Scientist: The target is the H/ACA RNA-protein complex protein Gar1 from Ferroplasmaceae: MKYECQIVHKRNNEILIRINNCLNLHGKIYDSNEKAIGRITRILGPVSNPYALAYLASVDYSPEKVYVKC

The starting antibody Fv, numbered sequentially along each chain, is: VH: EVTLKESGPALVKPTQTLTLTCTFSGFSLNDYRLGVGWIRQPPGKALEWLANIYYDDDKFYNPSLKNRLTISKDTSKNQVVLTMTNMDPVDTATYYCARAYRDILDVWGQGTMVTVSS VL: DIQMTQSPSSLSASVGDRVTITCLASEDISKFLAWYQQKPGKAPKLLIYAASSLQSGVPSRFSGSGSGTDYTLTISSLQPEDFATYYCQQSYGEAYTFGGGTKVEIK

In silico complex, binder last:
Amino acid sequence: MKYECQIVHKRNNEILIRINNCLNLHGKIYDSNEKAIGRITRILGPVSNPYALAYLASVDYSPEKVYVKC
Amino acid sequence: EVTLKESGPALVKPTQTLTLTCTFSGFSLNDYRLGVGWIRQPPGKALEWLANIYYDDDKFYNPSLKNRLTISKDTSKNQVVLTMTNMDPVDTATYYCARAYRDILDVWGQGTMVTVSS
Amino acid sequence: DIQMTQSPSSLSASVGDRVTITCLASEDISKFLAWYQQKPGKAPKLLIYAASSLQSGVPSRFSGSGSGTDYTLTISSLQPEDFATYYCQQSYGEAYTFGGGTKVEIK
């Protein structure tokens, strides 16, 4: 299943995204064309309202939305 | 300054288990971006990735060697340990540990030569 | 596993030459690609990460490019200290596979 994640913050090639309970540490993140563009490095926040830190594989990626697969 | 150093036996007999320790300084596995990886290189041959371990104890193994490898860490001692079972002469190689910054091996140890022979 | 086909396997070039080394991945690796330099008897050294980002302390004559399956390392003006073997590595797949290496020899 593909889930859309809101980008809360971006700095260089690191993004903070809001995830629903799809906890896939070290999982890939995708753009709207299902191309892998980065990877989750850390899960943050309470279990009921988690966020993820992820890195983008290239500084050239500037997605408006990212997706995770469970 | 970030440094890593491999230690363990230089000679192992066939079928024995190899245990290698990577002792590092200048960084900590408390950093969510960081891990330690192991790579080997047979004499005159290409590099082969073995395993990575990250701050959260998540582990990644080369699938072709997964049944023979165990990686573990001791964050308080700045050490990572690789165990490889059932050694064979084809496993003769230089073994490196390296800092993994995300998925990138950005600082390498000097390597340690391990010879497997009777 | 994702196979990395590196070419050429060796080359000879003169100081000042432009040198190009390629890696072809068996599937799209989305710029999850690094380049390493290894001199005889030494550990590898990271040159390029994320396909095109230059590692700190690496001379600007080194550059990386590519996307999808096709990636290139370029040395714009070969120096005597660039005599080494070069490896690409992908980190997209389950196994973080290296290419077979390219040995650069100076004529």
């Amino acid at each position: 299943m593909k889930y859309e994640c809101q980008i809360v913050h971006k700095r260089n090639n690191e993004i903070l995204i809001r995830i629903n309970n799809c906890l896939n540490l070290h999982g890939k993140i995708y753009d709207s064309n299902e191309k892998a563009i980065g990877r989750i490095t850390r899960i943050l926040g309470p279990v009921s309202n988690p966020y993820a830190l992820a890195y983008l594989a290239s500084v050239d990626y500037s997605p408006e939305k990212v997706y995770v697969k469970c | 300054e970030v440094t890593l150093k491999e230690s363990g036996p230089a000679l192992v007999k066939p079928t024995q288990t190899l245990t290698l320790t990577c002792t590092f300084s200048g960084f900590s596995l408390n950093d969510y971006r960081l891990g330690v990886g192991w790579i080997r290189q047979p004499p005159g041959k290409a590099l082969e990735w073995l395993a990575n371990i990250y701050y959260d104890d998540d582990k990644f193994y080369n699938p072709s060697l997964k049944n023979r490898l165990t990686i573990s860490k001791d964050t308080s001692k700045n050490q990572v340990v690789l165990t490889m079972t059932n050694m064979d002469p084809v496993d003769t190689a230089t073994y490196y540990c390296a800092r993994a910054y995300r998925d990138i091996l950005d600082v390498w140890g000097q390597g340690t030569m391990v010879t497997v022979s009777s | 596993d994702i196979q990395m086909t590196q070419s050429p396997s060796s080359l000879s070039a003169s100081v000042g030459d432009r040198v190009t080394i390629t890696c072809l991945a068996s599937e799209d690796i989305s710029k999850f690609l690094a380049w390493y330099q290894q001199k005889p008897g030494k550990a590898p050294k990271l040159l390029i990460y994320a396909a095109s980002s230059l590692q700190s302390g690496v001379p600007s004559r080194f550059s990386g490019s590519g996307s999808g399956t096709d990636y290139t390392l370029t040395i714009s003006s070969l120096q005597p200290e660039d005599f080494a073997t070069y490896y690409c590595q992908q980190s997209y797949g389950e196994a973080y596979t290296f290419g077979g290496g390219t040995k650069v020899e100076i004529k």

Colleague: All structures and binding effects here are model predictions, not experimental findings.

Scientist: Is heavy-chain R33K+Y54V with light-chain A50V better, worse or the same for binding, compared with the starting parent sequence?

Colleague: Far worse, by prediction. In the parent sequence, heavy-chain Tyr54 rests against target His26, while heavy-chain Arg33 and light-chain Ala50 graze target Glu14 and Ala57, respectively. The variant cannot be placed reliably, so its new contacts are unknown.

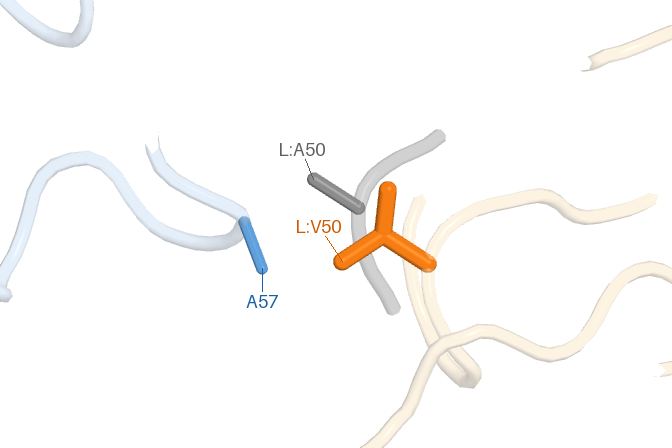
Light-chain A50V beside target Ala57, with the old side chain gray, the new one orange and the target blue. Throughout, dashed lines are the polar contacts of just the one model drawn; the description keeps to bonds found in a majority of the models.

Scientist: Is it a worse binder after heavy-chain D103W with light-chain K31I+Y92Q?

Colleague: Yes, it is predicted to bind far worse, with no dependable placement. Heavy-chain Asp103 normally hydrogen-bonds to target Tyr55, light-chain Lys31 pairs with target Asp60, and light-chain Tyr92 lies against target Lys28 and Ala36. Disturbing any of these could contribute.

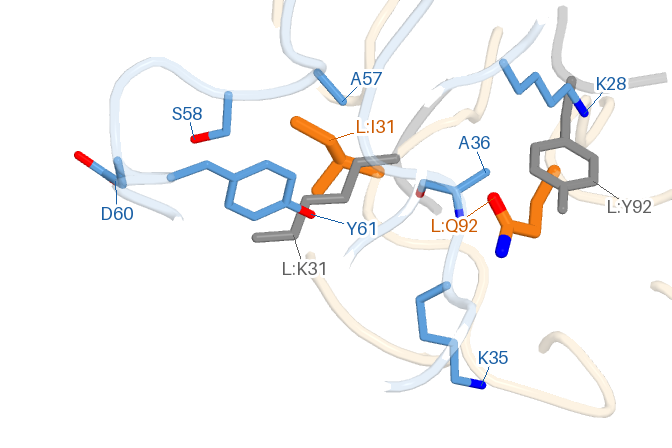
Light-chain K31I+Y92Q near target Lys28, Ala36 and Asp60.

Scientist: Would heavy-chain Y32H with light-chain K31L likely compromise the hold on the target?

Colleague: Yes, severely, according to the model. Heavy-chain Tyr32 hydrogen-bonds to target Glu14 and nestles against target Thr41, Arg42 and Leu53, and leucine cannot reproduce light-chain Lys31's salt bridge. Without a trustworthy variant structure, though, the cause stays open.

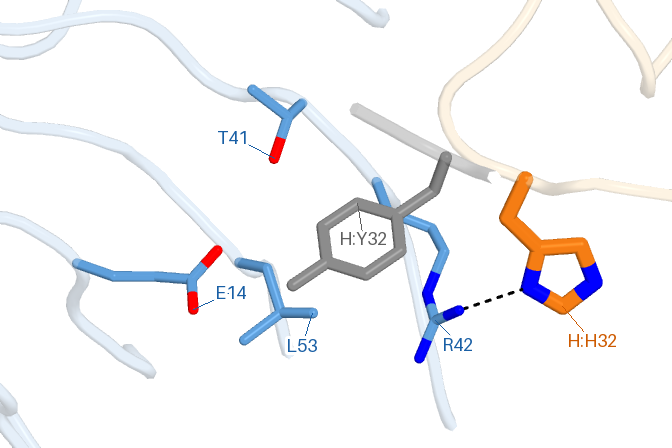
Heavy-chain Y32H among target Glu14, Thr41, Arg42 and Leu53.

Scientist: Tell me if heavy-chain D56F+R102S with light-chain Y92W compromises binding.

Colleague: Yes, predicted binding suffers greatly, and no clear arrangement emerges. Serine probably lacks heavy-chain Arg102's reach to target Asn13 and Glu14. The other replacements add bulk beside target Leu25 and Lys28, which may also matter.

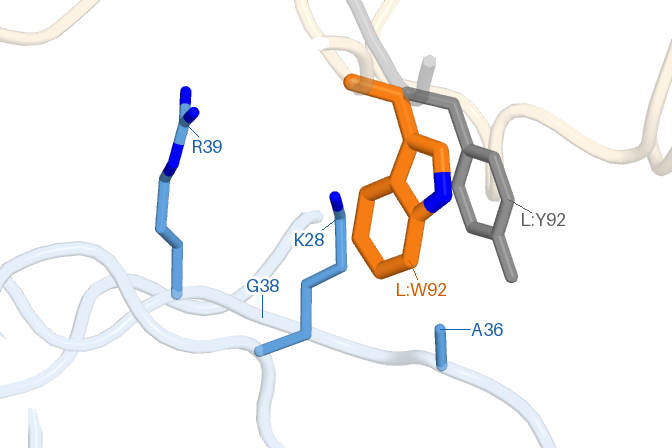
Light-chain Y92W near target Lys28, Ala36 and Arg39.

Scientist: Would you expect heavy-chain Y32H+D58S to help the antibody engage?

Colleague: Yes, it is predicted to help, and it becomes the parent sequence. Heavy-chain His32 keeps tyrosine's packing but drops the hydrogen bond to target Glu14. Heavy-chain Ser58 hydrogen-bonds to target His26, which aspartate only leaned on. Heavy-chain Asp56 now also bonds to that histidine, and heavy-chain Asp103 gains a salt bridge to target Arg39. Better polar pairing may explain the gain, though neither replacement is tested alone.

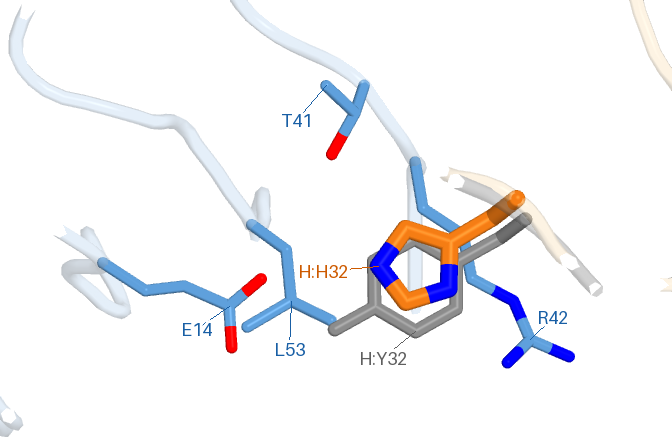
Heavy-chain Y32H beside target Glu14, Thr41, Arg42 and Leu53.

Scientist: Is heavy-chain D103F with light-chain F32P+Y92W better, worse or the same?

Colleague: Far worse in the model, with no credible complex. Phenylalanine cannot keep heavy-chain Asp103's salt bridge, and proline removes the light-chain ring covering target Ala36, Gly38 and Ala57. Tryptophan may also fit poorly beside target Lys28.

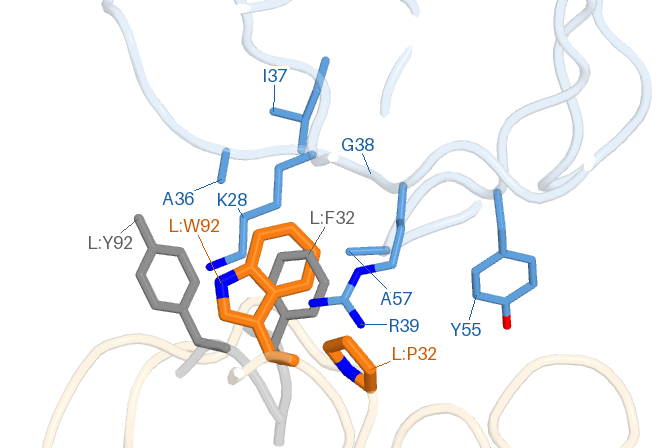
Light-chain F32P+Y92W near target Lys28, Ala36, Gly38 and Ala57.

Scientist: Does it bind worse after heavy-chain Y55D+D56N with light-chain S30D?

Colleague: Yes, much worse by prediction, and its position is unresolved. In the parent sequence, heavy-chain Tyr55 and light-chain Ser30 hydrogen-bond to the target backbone at Thr41 and Ala36, respectively, while heavy-chain Asp56 bonds to target His26. Changing the charge at all three sites may upset these pairings.

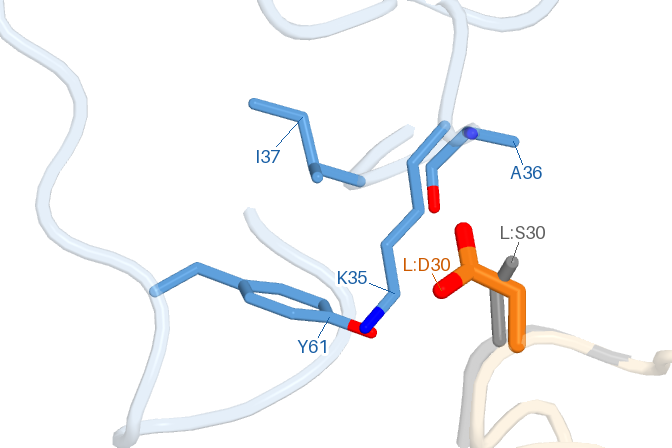
Light-chain S30D, overlaid on the parent sequence's pose, near target Lys35, Ala36 and Tyr61.

Scientist: Would heavy-chain F60Y+R102Q likely loosen the hold?

Colleague: Yes, the computed hold is far weaker. Tyrosine adds a hydroxyl to the ring against target His26, and glutamine removes the charge paired with target Glu14. No reliable structure shows which matters.

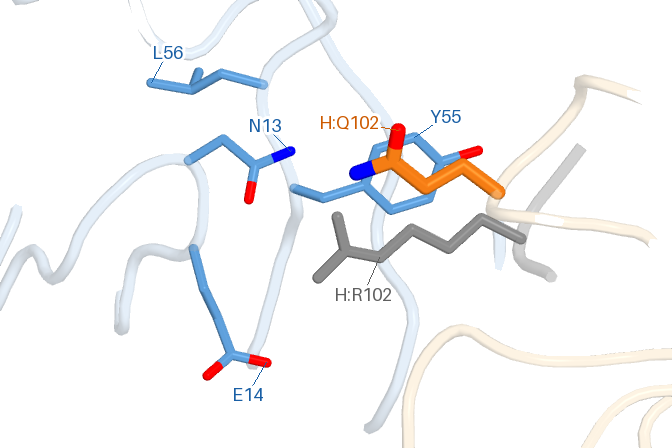
Heavy-chain R102Q beside target Asn13, Glu14 and Tyr55.

Scientist: Tell me if heavy-chain F60Y+A100S compromises binding.

Colleague: Yes, predicted binding is weaker. Heavy-chain Tyr60 still meets target His26, and heavy-chain position 100 makes no lasting target contact either way. However, heavy-chain Asp56 lets go of target His26, and heavy-chain Arg33 loses a salt bridge to target Glu14, suggesting an indirect cost.

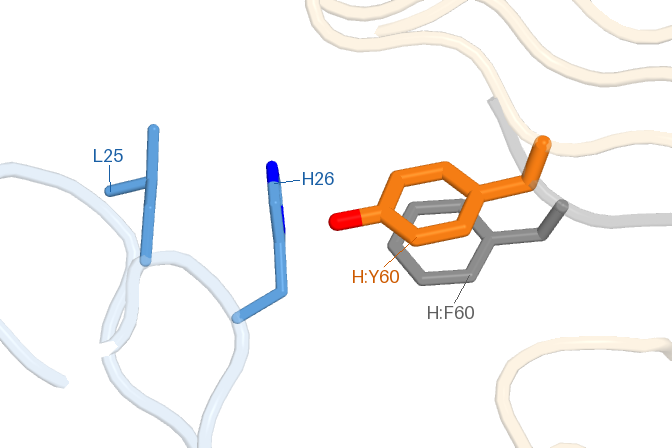
Heavy-chain F60Y beside target Leu25 and His26.

Scientist: Would you expect heavy-chain D103Y with light-chain F32Y+S91Q to help?

Colleague: No, it is expected to hinder engagement badly, leaving no convincing placement. The heavy chain loses its acidic partner for target Arg39. Larger side chains might also crowd the spots where light-chain Ser91's backbone bonds to that arginine and light-chain Phe32 covers target Gly38.

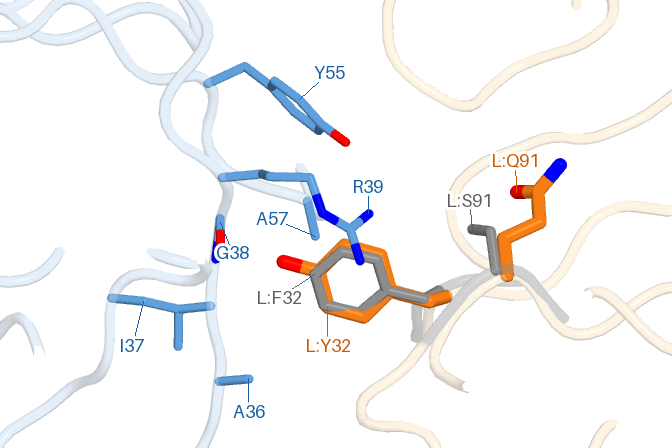
Light-chain F32Y+S91Q, overlaid on the parent sequence's pose, near target Ala36, Gly38 and Arg39.

Scientist: Is heavy-chain R102G with light-chain S30T+F32Y better, worse or the same?

Colleague: Far worse, the model says, and the new contacts are uncertain. Glycine strips away the heavy-chain side chain that reaches target Asn13, Glu14 and Tyr55, and may loosen the loop. Both light-chain replacements add bulk near target Ala36, so blame cannot be assigned.

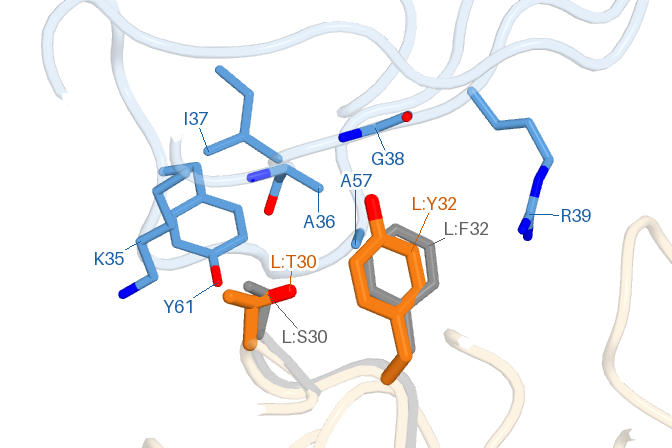
Light-chain S30T+F32Y, overlaid on the parent sequence's pose, near target Ala36, Gly38 and Tyr61.

Scientist: Is it a worse binder after heavy-chain H32D+R33Y?

Colleague: Yes, it is predicted to bind worse. Heavy-chain Asp32 loses histidine's packing against target Thr41, Arg42 and Leu53, suggesting that this patch prefers a ring. Heavy-chain Tyr33 gains packing and a hydrogen bond with target Arg42, but heavy-chain positions 33 and 102 both lose their salt bridges to target Glu14.

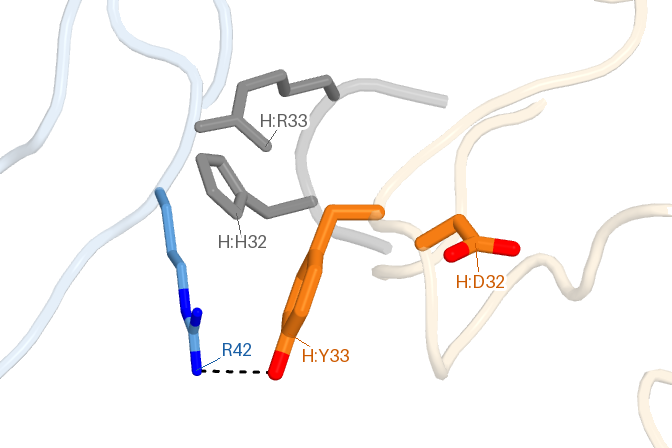
Heavy-chain H32D+R33Y near target Arg42, with the old binder overlaid on the new pose.

Scientist: Would heavy-chain L34I+R102Q with light-chain K31L likely compromise the hold?

Colleague: Unlikely; the predicted hold tightens, and this becomes the parent sequence. Heavy-chain Gln102 keeps the bond to target Asn13, trades the salt bridge to target Glu14 for a hydrogen bond, and adds a backbone bond to target Tyr55. Polar reach may therefore suffice without charge. Light-chain Leu31 gives up the salt bridge to target Asp60 and only brushes target Tyr61, while heavy-chain position 34 still has no stable target contact. Two of these replacements appear in earlier losing trials, so the combination seems to matter.

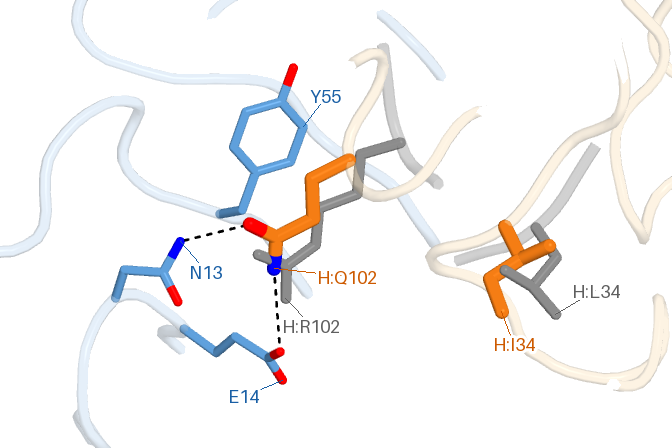
Heavy-chain L34I+R102Q with target Asn13, Glu14 and Tyr55.

Scientist: Tell me if heavy-chain Q102R with light-chain Y96W compromises binding.

Colleague: Yes, modelled binding weakens. Heavy-chain Arg102 regains its salt bridge to target Glu14, but heavy-chain Arg33 loses its own, and the backbone bond to target Tyr55 disappears. That may be a poor exchange. Light-chain position 96 has no persistent target contact with either ring.

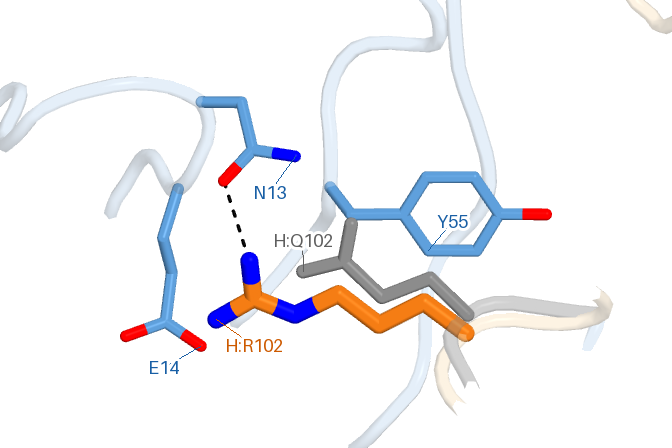
Heavy-chain Q102R beside target Asn13, Glu14 and Tyr55.

Scientist: Would you expect heavy-chain Q102R with light-chain S30A+A95S to help?

Colleague: No, predicted engagement is far poorer, with no settled complex. Besides replacing heavy-chain Gln102, it removes light-chain Ser30's hydroxyl beside target Ala36. Light-chain Ala95 has no regular target contact to lose, and the contacts don't explain so large a drop.

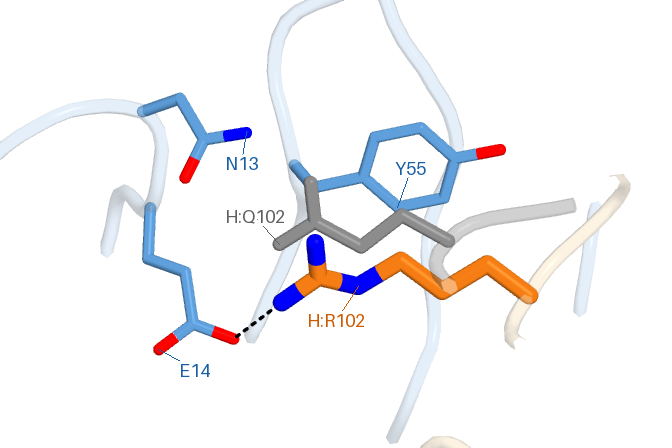
Heavy-chain Q102R with target Asn13, Glu14 and Tyr55.

Scientist: Is heavy-chain G35A with light-chain G93D+Y96W better, worse or the same?

Colleague: Better, by prediction, so it becomes the parent sequence. Light-chain Gly93 skims target Arg39, whereas aspartate there skims target Lys28. The other two positions make no sustained target contact before or after. Charge attraction or stiffer loops from replacing glycines might help, but the contacts offer no clear explanation.

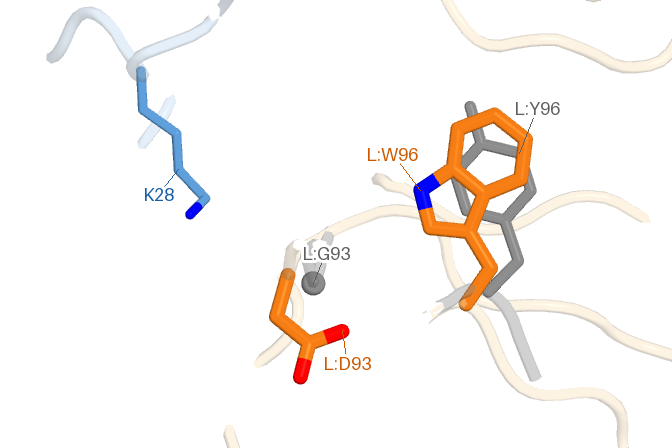
Light-chain G93D+Y96W with target Lys28.

Scientist: Does it bind worse after heavy-chain D103P with light-chain S91T+Y92S?

Colleague: Yes, far worse in the prediction. Heavy-chain Pro103 still touches target Tyr55 but loses the hydrogen bond to it and the salt bridge to target Arg39. Light-chain Thr91 loses the backbone bond to that arginine, and light-chain Ser92 keeps its own but releases target Lys28. Losing partners for these basic residues plausibly outweighs the packing gained by light-chain Phe32.

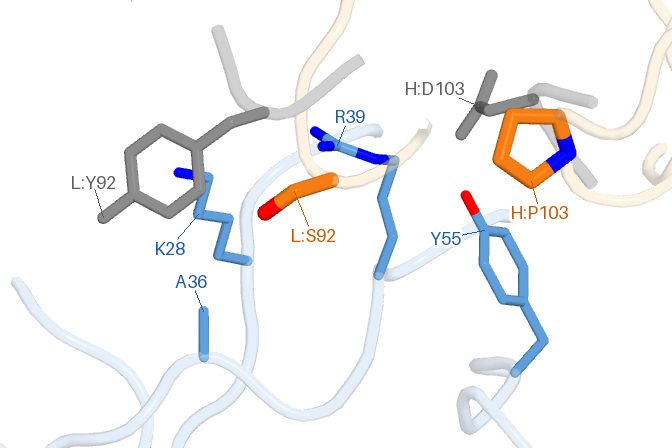
Heavy-chain D103P and light-chain Y92S near target Lys28, Arg39 and Tyr55.

Scientist: Would heavy-chain Y54T with light-chain S30E+S91N likely compromise the hold?

Colleague: Yes, the expected hold is weaker. The replaced positions keep their contacts with target His26, Ala36 and Arg39, respectively. Light-chain Phe32 slips off target Gly38 while light-chain Ala50 meets target Ser58, so the contacts explain little.

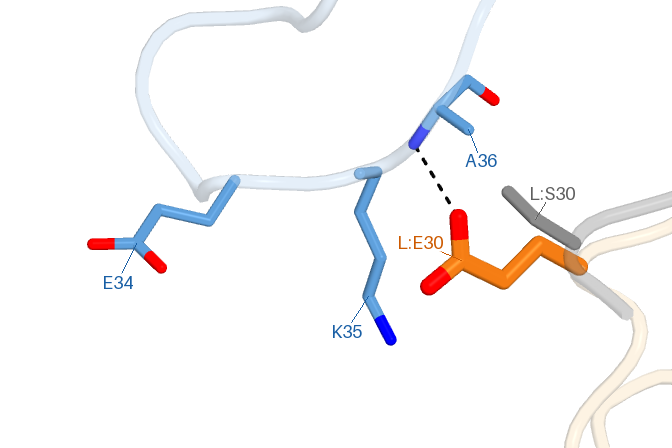
Light-chain S30E beside target Glu34, Lys35 and Ala36.

Scientist: Which design is best overall?

Colleague: The one carrying heavy-chain Y32H+L34I+G35A+D58S+R102Q and light-chain K31L+G93D+Y96W. It is predicted to bind far better than the start, with a confidently modelled interface.

Its sequence is: VH: EVTLKESGPALVKPTQTLTLTCTFSGFSLNDHRIAVGWIRQPPGKALEWLANIYYDDSKFYNPSLKNRLTISKDTSKNQVVLTMTNMDPVDTATYYCARAYQDILDVWGQGTMVTVSS VL: DIQMTQSPSSLSASVGDRVTITCLASEDISLFLAWYQQKPGKAPKLLIYAASSLQSGVPSRFSGSGSGTDYTLTISSLQPEDFATYYCQQSYDEAWTFGGGTKVEIK

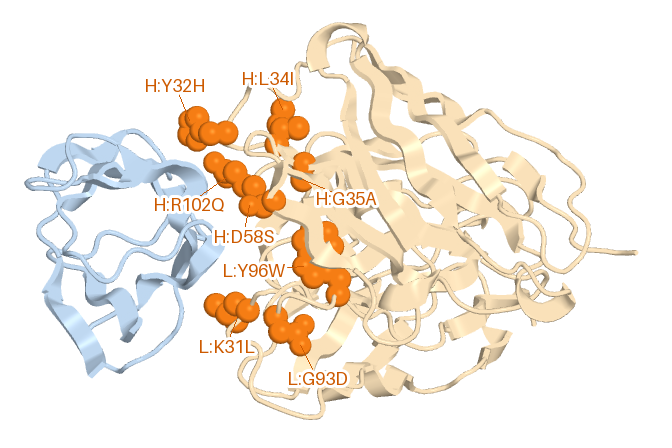
The whole final complex, with the target pale blue, the binder pale orange and side chains that differ from the start as orange spheres.

Scientist: What does this target want from a binder?

Colleague: The predictions favor aspartate at heavy-chain 103 for target Arg39 and Tyr55, and a long polar side chain at heavy-chain 102, glutamine in the best combination, for target Asn13 and Glu14. They favor a ring at heavy-chain 32 against target Thr41, Arg42 and Leu53, with heavy-chain Arg33 pairing with target Glu14 and heavy-chain Tyr55 bonding to the target backbone. Target His26 is best served by rings at heavy-chain 54 and 60 and small hydrogen-bonding partners at heavy-chain 56 and 58.

On the light chain, they favor Ser30 and Phe32 against the target's Ala36 to Gly38 stretch, and Ser91 and Tyr92, whose backbones bond to target Arg39, with the tyrosine also covering target Lys28.

They argue against bulky residues or proline at heavy-chain 103, very short ones at heavy-chain 102, and replacing those four light-chain residues. Since every trial combines replacements, these preferences are inferences, and a replacement that loses in one combination can win in another.